# Substitutions in a nanobody designed against riboflavin kinase

The target was riboflavin kinase from *Meyerozyma guilliermondii*.

Target sequence: MTSRPETKIPDEITSPYPIIGAGTIESGFGRGSAELGIPTANIPVTSELNKLETGIYYGWCRLVPRNQECAAKQRSDGKKVYFNNGTKLADDELETFPMAMSIGWNPFYNNETKTAEVHIIHKFRENFYGADLRYAVMGHIRPELNYTTKEALIADINKDIEITKDALSKPSYEKYRTKI

Starting nanobody, numbered sequentially: QVQLVESGGGMVQPGGSLRLSCAASGFTFSKYAMAWVRRAPGKGPEWVSTINVGGNRTYYADSVKGRFTISRDNAKNTLYLQMNSLKPEDTALYYCARSASDDGLLSTRLIAYWGQGTQVTVSS

All structures and binding outcomes were predicted computationally, and none was measured.

## Variant 1

Val53→Pro/Ile111→Leu changed a CDR2 valine contacting target Pro107, Phe108 and Tyr109, and a CDR3 isoleucine whose backbone hydrogen-bonded to target Tyr147. With these substitutions, predicted binding improved, and the variant became the parent sequence. Pro53 touched only target Pro107, Leu111 kept the backbone bond, and binder Thr50 gained a hydrogen bond to target Asn146. Neither substitution could be credited alone.

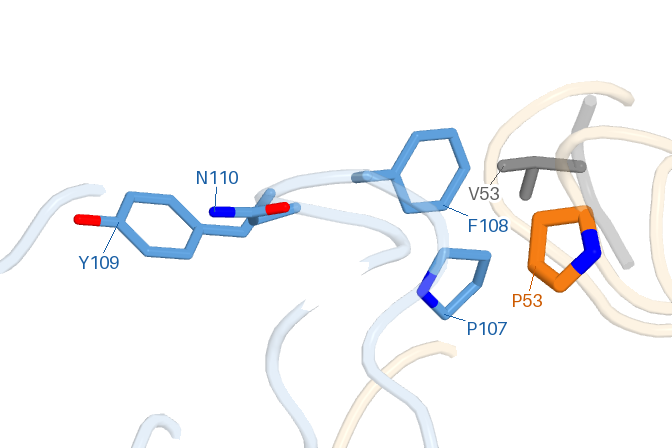
Val53→Pro (old side chain gray, new orange) with target Pro107, Phe108 and Tyr109 (blue). Here and below, any dashes link polar atoms that lie close in one sampled model; the description keeps to bonds found in a majority of the models.

## Variant 2

Ser107→His/Arg109→Asn altered CDR3 residues lying against target Gly32 and Glu144, respectively. Per the model, the pair probably lowered affinity. The binder shifted, placing His107 against target Ile56, Arg142 and Ile157. Asn109 made new hydrogen bonds but left target Glu144, suggesting that a positive charge beside this acid was useful.

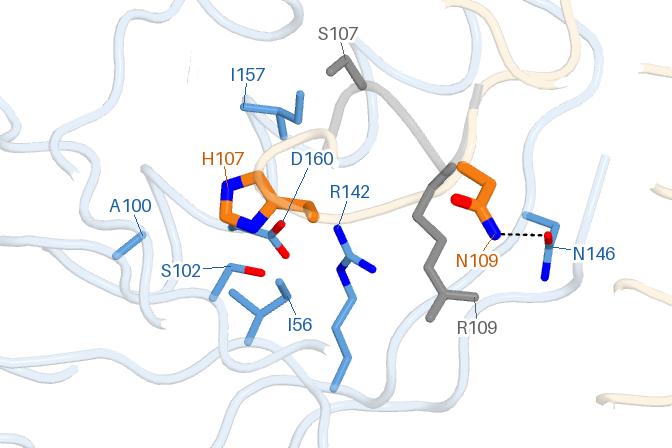
Ser107→His/Arg109→Asn with target Ile56, Arg142 and Asn146, the old binder superposed on the new pose.

## Variant 3

Arg57→Trp/Leu110→Val replaced a CDR2 arginine contacting target Trp105 and Asn111, and a CDR3 leucine contacting target Tyr147, Thr149 and Lys150. The variant was predicted to bind about equally well and was not retained. Trp57 engaged target Asn110 and Asn111, while Val110 met target Thr149, Lys150 and Leu153, so gains may have balanced losses.

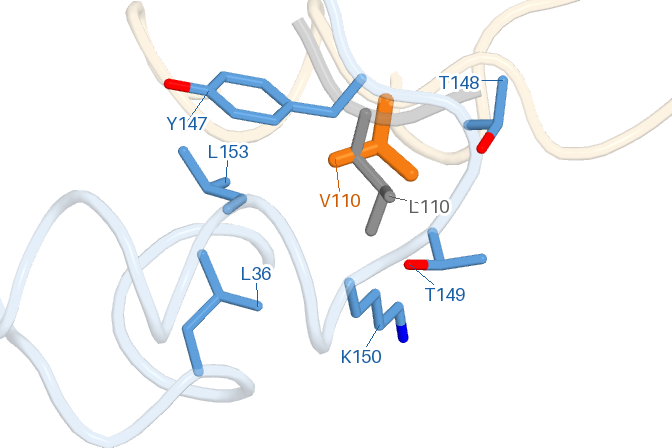
Leu110→Val with target Tyr147, Thr149, Lys150 and Leu153.

## Variant 4

Ser30→Tyr/Lys31→Phe/Leu110→Trp changed the same leucine and two CDR1 residues: Ser30 had no stable contact, and Lys31 grazed target Phe108. Predicted binding weakened sharply. The binder could not be placed reliably, so contacts offered no explanation, although the added aromatic bulk may have been hard to accommodate.

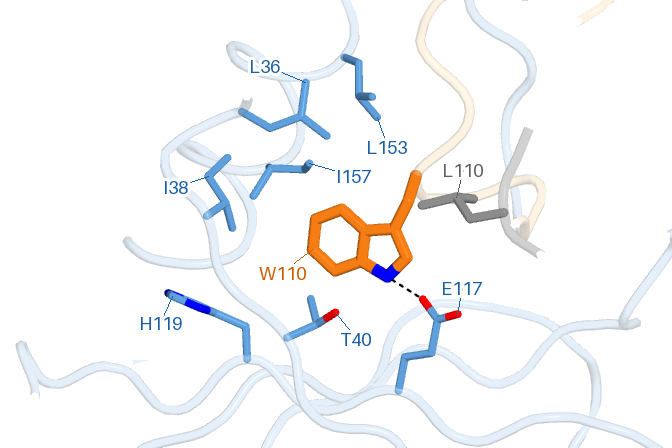
Leu110→Trp with target Leu36, Ile38 and Leu153, the old binder superposed on the new pose.

## Variant 5

Arg57→Tyr/Leu105→Lys replaced the arginine beside target Trp105 and a CDR3 leucine packed against target Ser102, Ile103, Gly104 and Glu117. Per the model, affinity probably fell steeply. No dependable binding geometry emerged. Burying a charge in place of leucine was a plausible cost, but was not tested separately.

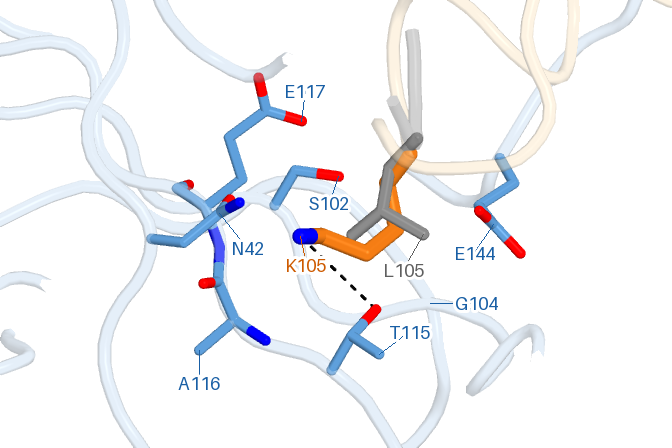
Leu105→Lys with target Ser102, Gly104 and Glu117.

## Variant 6

Arg57→Asn/Leu111→Phe shortened the residue contacting target Trp105 and Asn111 and enlarged the one bonded to the backbone of target Tyr147. This variant was predicted to bind better and became the parent sequence. Phe111 kept that bond and added packing against target Asn146, which may have outweighed the faint contacts of Asn57. Binder Asn56 also gained a hydrogen bond to the backbone of target Asn110.

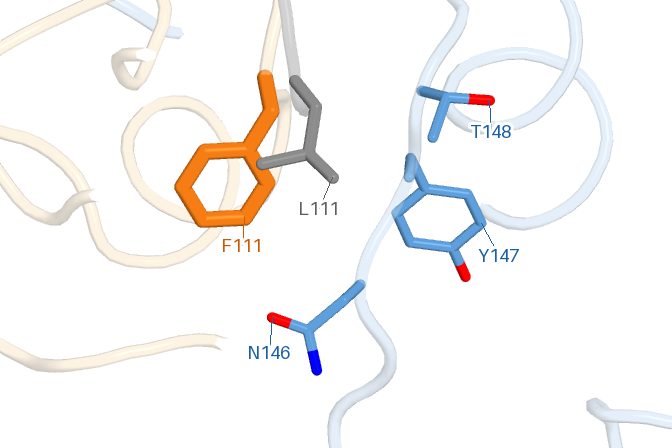
Leu111→Phe with target Asn146, Tyr147 and Thr148.

## Variant 7

Asn57→Arg/Phe111→Ile restored the starting residues where asparagine skimmed target Trp105 and Asn111 and phenylalanine met target Asn146 and Tyr147. With both introduced, predicted binding weakened greatly, and the binder's placement was uncertain. The sequence differed from variant 1 only at position 111, suggesting that β-branched isoleucine suited this background poorly.

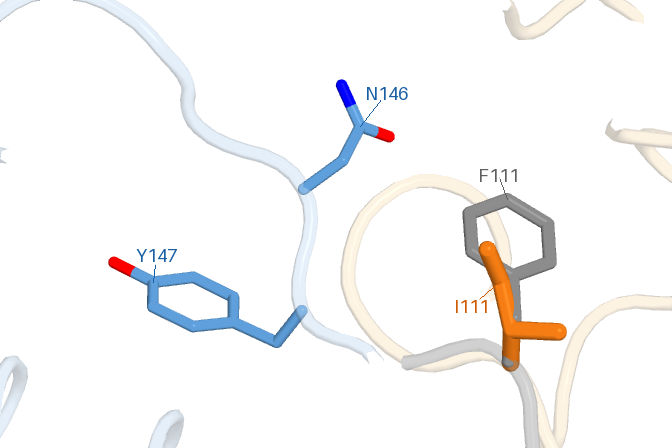
Phe111→Ile with target Asn146 and Tyr147.

## Variant 8

Asn57→Arg/Leu106→Ala changed the same loosely engaged asparagine and a CDR3 leucine resting on target Ile157. Per the model, affinity was probably little altered, and the parent sequence was kept. Arg57 regained its hydrogen bond to the backbone of target Asn111, perhaps compensating for Ala106, which only brushed target Glu117, Leu153 and Ile157.

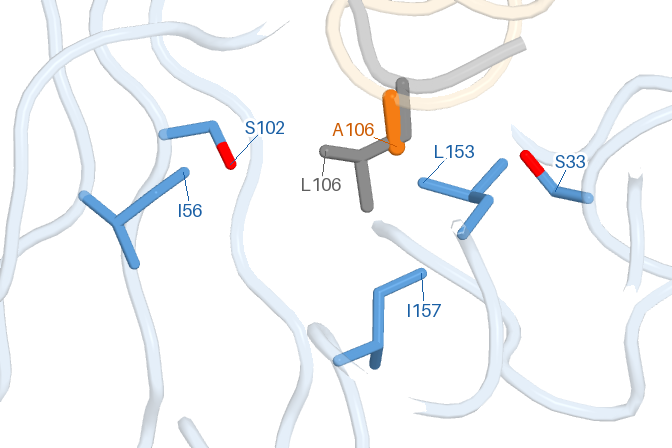
Leu106→Ala with target Ile56, Leu153 and Ile157.

## Variant 9

Pro53→Asn/Phe111→Leu removed the rings packed against target Pro107 and Asn146. The resulting binder was predicted to bind far worse. No reliable complex was obtained, though greater CDR2 flexibility and lost aromatic packing could both have contributed.

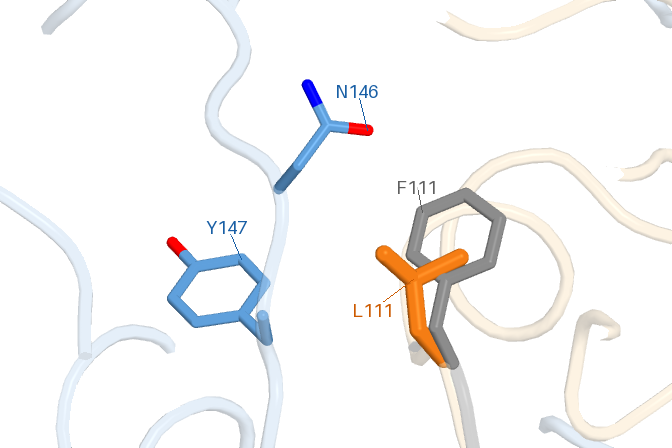
Phe111→Leu with target Asn146 and Tyr147.

## Variant 10

Thr50→Arg/Asp103→Thr/Gly104→Asn spanned CDR2 and CDR3. Thr50 had hydrogen-bonded to target Asn146, Asp103 had contacted target Phe29 and Phe108, and Gly104 had grazed target Phe29, Gly30 and Glu117. Predicted binding weakened. Arg50 kept the hydrogen bond, and Thr103 and Asn104 both met target Phe29. However, binder Leu105 lost packing against target Ser102 and Ile103, a possible source of the decline.

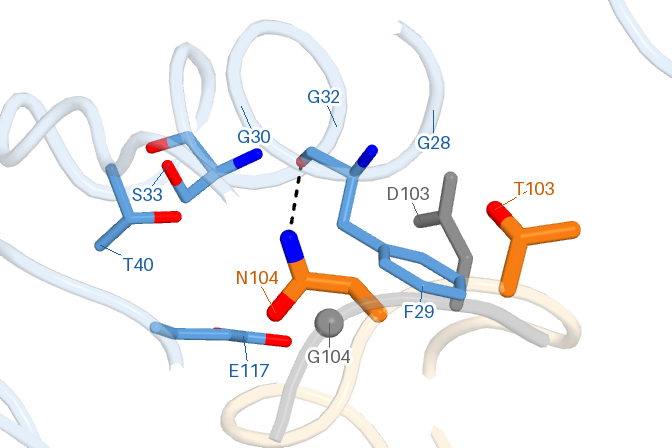
Asp103→Thr/Gly104→Asn with target Phe29, Gly30 and Glu117.

## Variant 11

Asn57→Arg/Ser101→Pro altered two marginal contacts, the first with target Trp105 and Asn111 and the second, in CDR3, with target Gly32. Modelled affinity stayed about level, and the parent sequence was unchanged. Arg57 hydrogen-bonded to target Asn111 and the Pro101 backbone to target Arg31. The binder shifted, and losses at target Pro107 and Asn110 may have cancelled these gains.

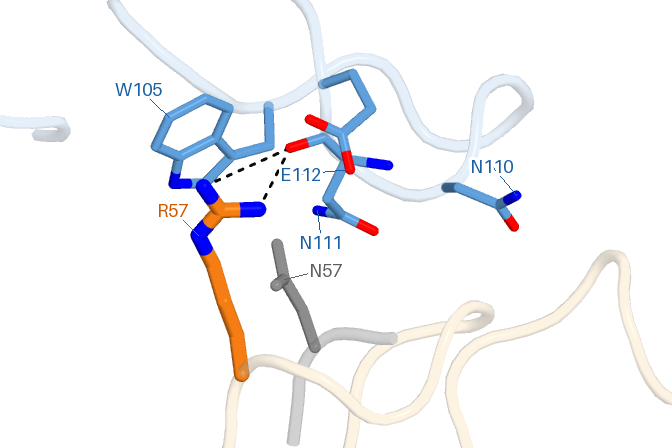
Asn57→Arg with target Trp105, Asn110 and Asn111.

## Variant 12

Asn56→Ser/Leu106→Lys replaced residues contacting target Asn110 and Ile157, respectively. The variant was expected to bind worse. In a shifted pose, Ser56 hydrogen-bonded to target Glu112, and Lys106 formed a salt bridge with target Glu117. The new charge pair apparently did not repay the packing lost at target Ile157 and elsewhere.

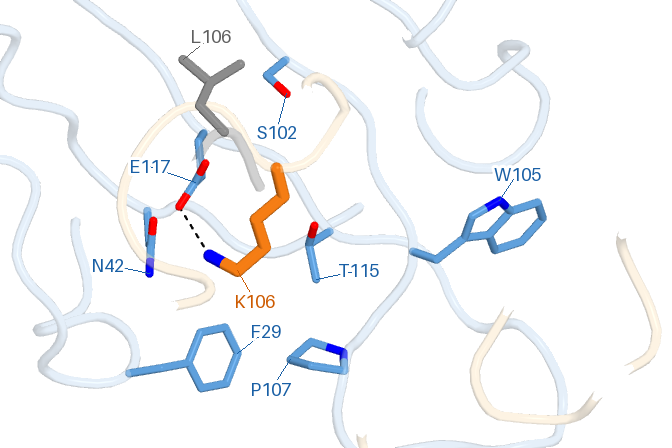
Leu106→Lys with target Phe29, Thr115 and Glu117.

## Variant 13

Asn57→Gln/Asp103→Leu/Arg109→Asn changed the asparagine near target Asn111, the aspartate against target Phe29 and Phe108, and the arginine salt-bridged to target Glu144. With all three introduced, predicted binding weakened greatly. The binder moved, with Gln57 against target Asn111 and Leu103 against target Glu35. Asn109 offered target Glu144 only a neutral hydrogen bond, which plausibly contributed to the loss.

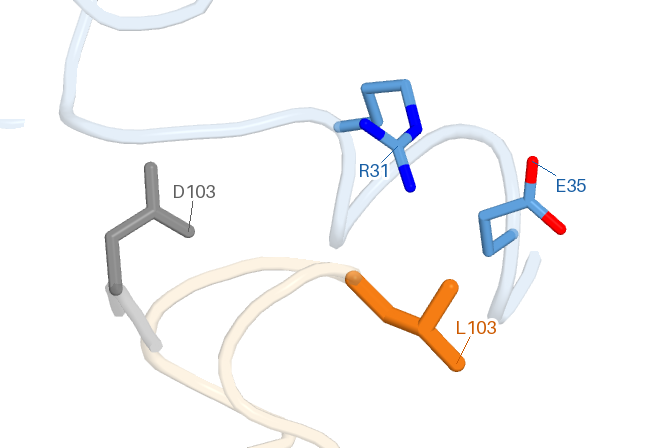
Asp103→Leu with target Arg31 and Glu35, the old binder superposed on the new pose.

## Variant 14

Asn57→Arg/Ser101→Pro/Leu105→Phe combined the substitutions of variant 11 with replacement of the leucine contacting target Ser102, Ile103, Gly104 and Glu117. Per the model, this probably raised affinity, and the variant became the parent sequence.

In a shifted pose, Phe105 packed among target Ile38, Thr40, Ala100, Ser102, Glu117, Val118, His119 and Ile157, and its backbone hydrogen-bonded to that of Ile38. Pro101 made no lasting contact. Because variant 11 had been neutral, the gain was attributable to Phe105 in this background, probably because its larger, flat side chain filled a partly hydrophobic pocket.

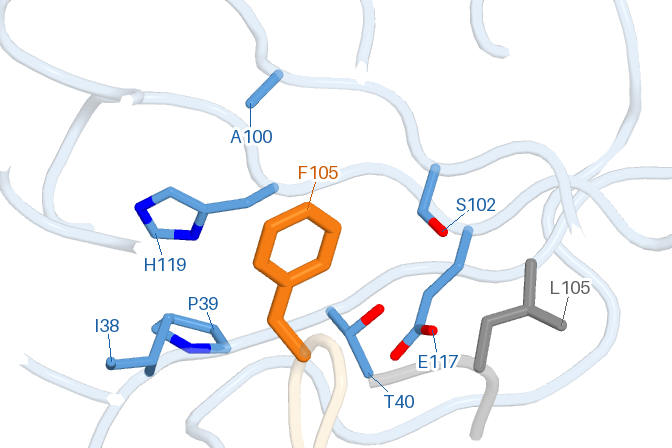
Leu105→Phe with target Ile38, Thr40 and His119, the old binder superposed on the new pose.

## Variant 15

Asp103→Glu/Arg109→Gly lengthened the residue against target Phe29 and Ser33 and removed the side chain paired with target Glu144. The binder was predicted to bind far worse. Its pose changed, and Glu103 contacted target Phe29 and Pro107. Gly109 retained only the backbone bond to target Tyr147, so the missing salt bridge and a looser loop were likely factors.

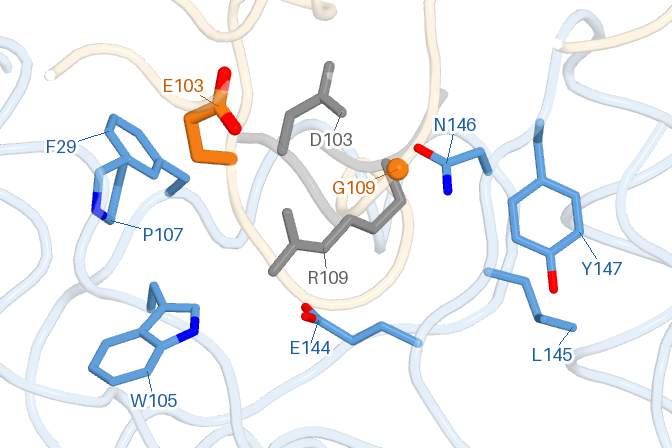
Asp103→Glu/Arg109→Gly with target Phe29, Glu144 and Tyr147.

## Variant 16

Phe105→Asn/Leu106→Met replaced the pocket-filling ring and the leucine against target Ile56 and Ile157. Predicted binding weakened. Asn105 scarcely reached target Ser102 and Glu117. As the binder shifted, Met106 took over contacts with target Thr40, Ala100, Ser102 and His119, apparently compensating only in part for the ring.

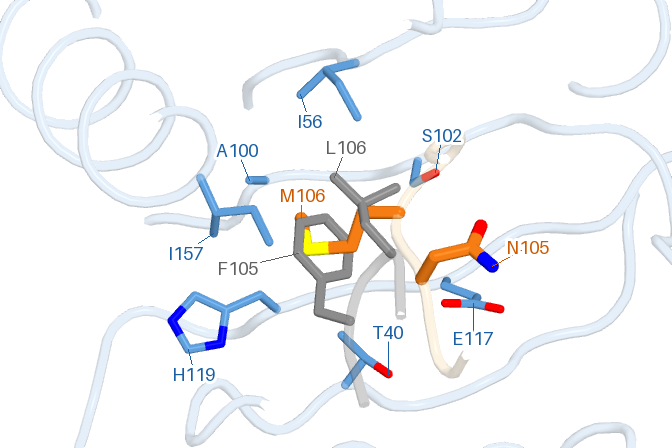
Phe105→Asn/Leu106→Met with target Thr40, Ala100 and His119.

## Variant 17

Thr50→Asn/Gly104→Leu/Leu106→His changed the threonine bonded to target Asn146, the glycine skimming target Phe29 and the pocket, and the leucine against target Ile56 and Ile157. Per the model, affinity probably dropped sharply. Asn50 kept the hydrogen bond, Leu104 reached target Leu36, Leu153 and Ile157, and His106 hydrogen-bonded to target Ser102. Binder Phe105 lost contact with target Ile38 and Thr40, suggesting that its new neighbours displaced it.

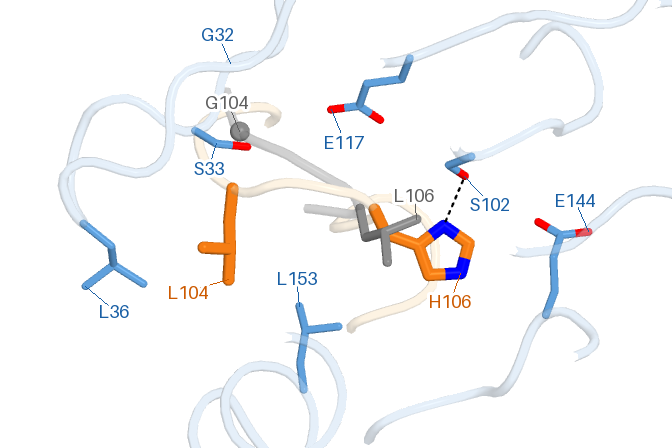
Gly104→Leu/Leu106→His with target Leu36, Ser102 and Leu153.

## Final design and target preferences

Variant 14 was the best overall and was predicted to bind far better than the starting nanobody, with a confidently modelled interface. It carried Val53→Pro/Ser101→Pro/Leu105→Phe/Ile111→Phe, position 57 having returned to arginine.

Final sequence: QVQLVESGGGMVQPGGSLRLSCAASGFTFSKYAMAWVRRAPGKGPEWVSTINPGGNRTYYADSVKGRFTISRDNAKNTLYLQMNSLKPEDTALYYCARSAPDDGFLSTRLFAYWGQGTQVTVSS

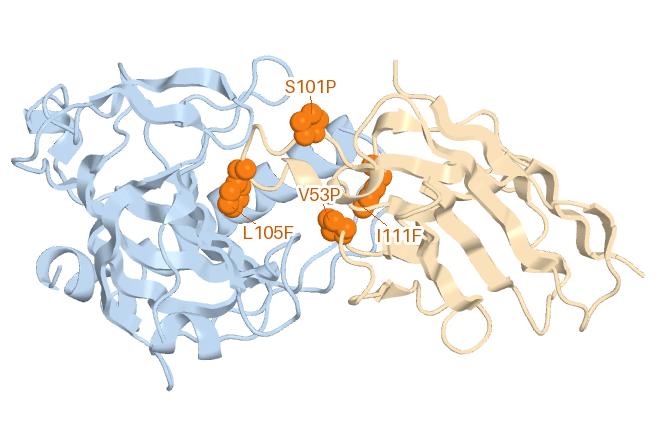
The final complex, with the target pale blue, the binder pale orange and side chains differing from the start as orange spheres.

The predictions favored an interface carried mainly by CDR3. The clearest preference was for phenylalanine at binder position 105, in the pocket lined by target Ile38, Thr40 and His119. Combined substitutions gave less direct support for Arg109 opposite target Glu144, Phe111 against target Asn146, and aliphatic residues at binder positions 106 and 110. The backbones of Arg109 and Phe111 both bonded to target Tyr147. In CDR2, Pro53 rested on target Pro107, while position 57 accepted several side chains.

The predictions disfavored variants with polar or charged residues at binder positions 105 or 106, larger residues in place of Gly104, loss of Arg109, or aromatic residues at positions 30, 31 and 110 together, although each change was tested alongside others. New hydrogen bonds or salt bridges often failed to improve predicted binding when existing CDR3 packing was lost.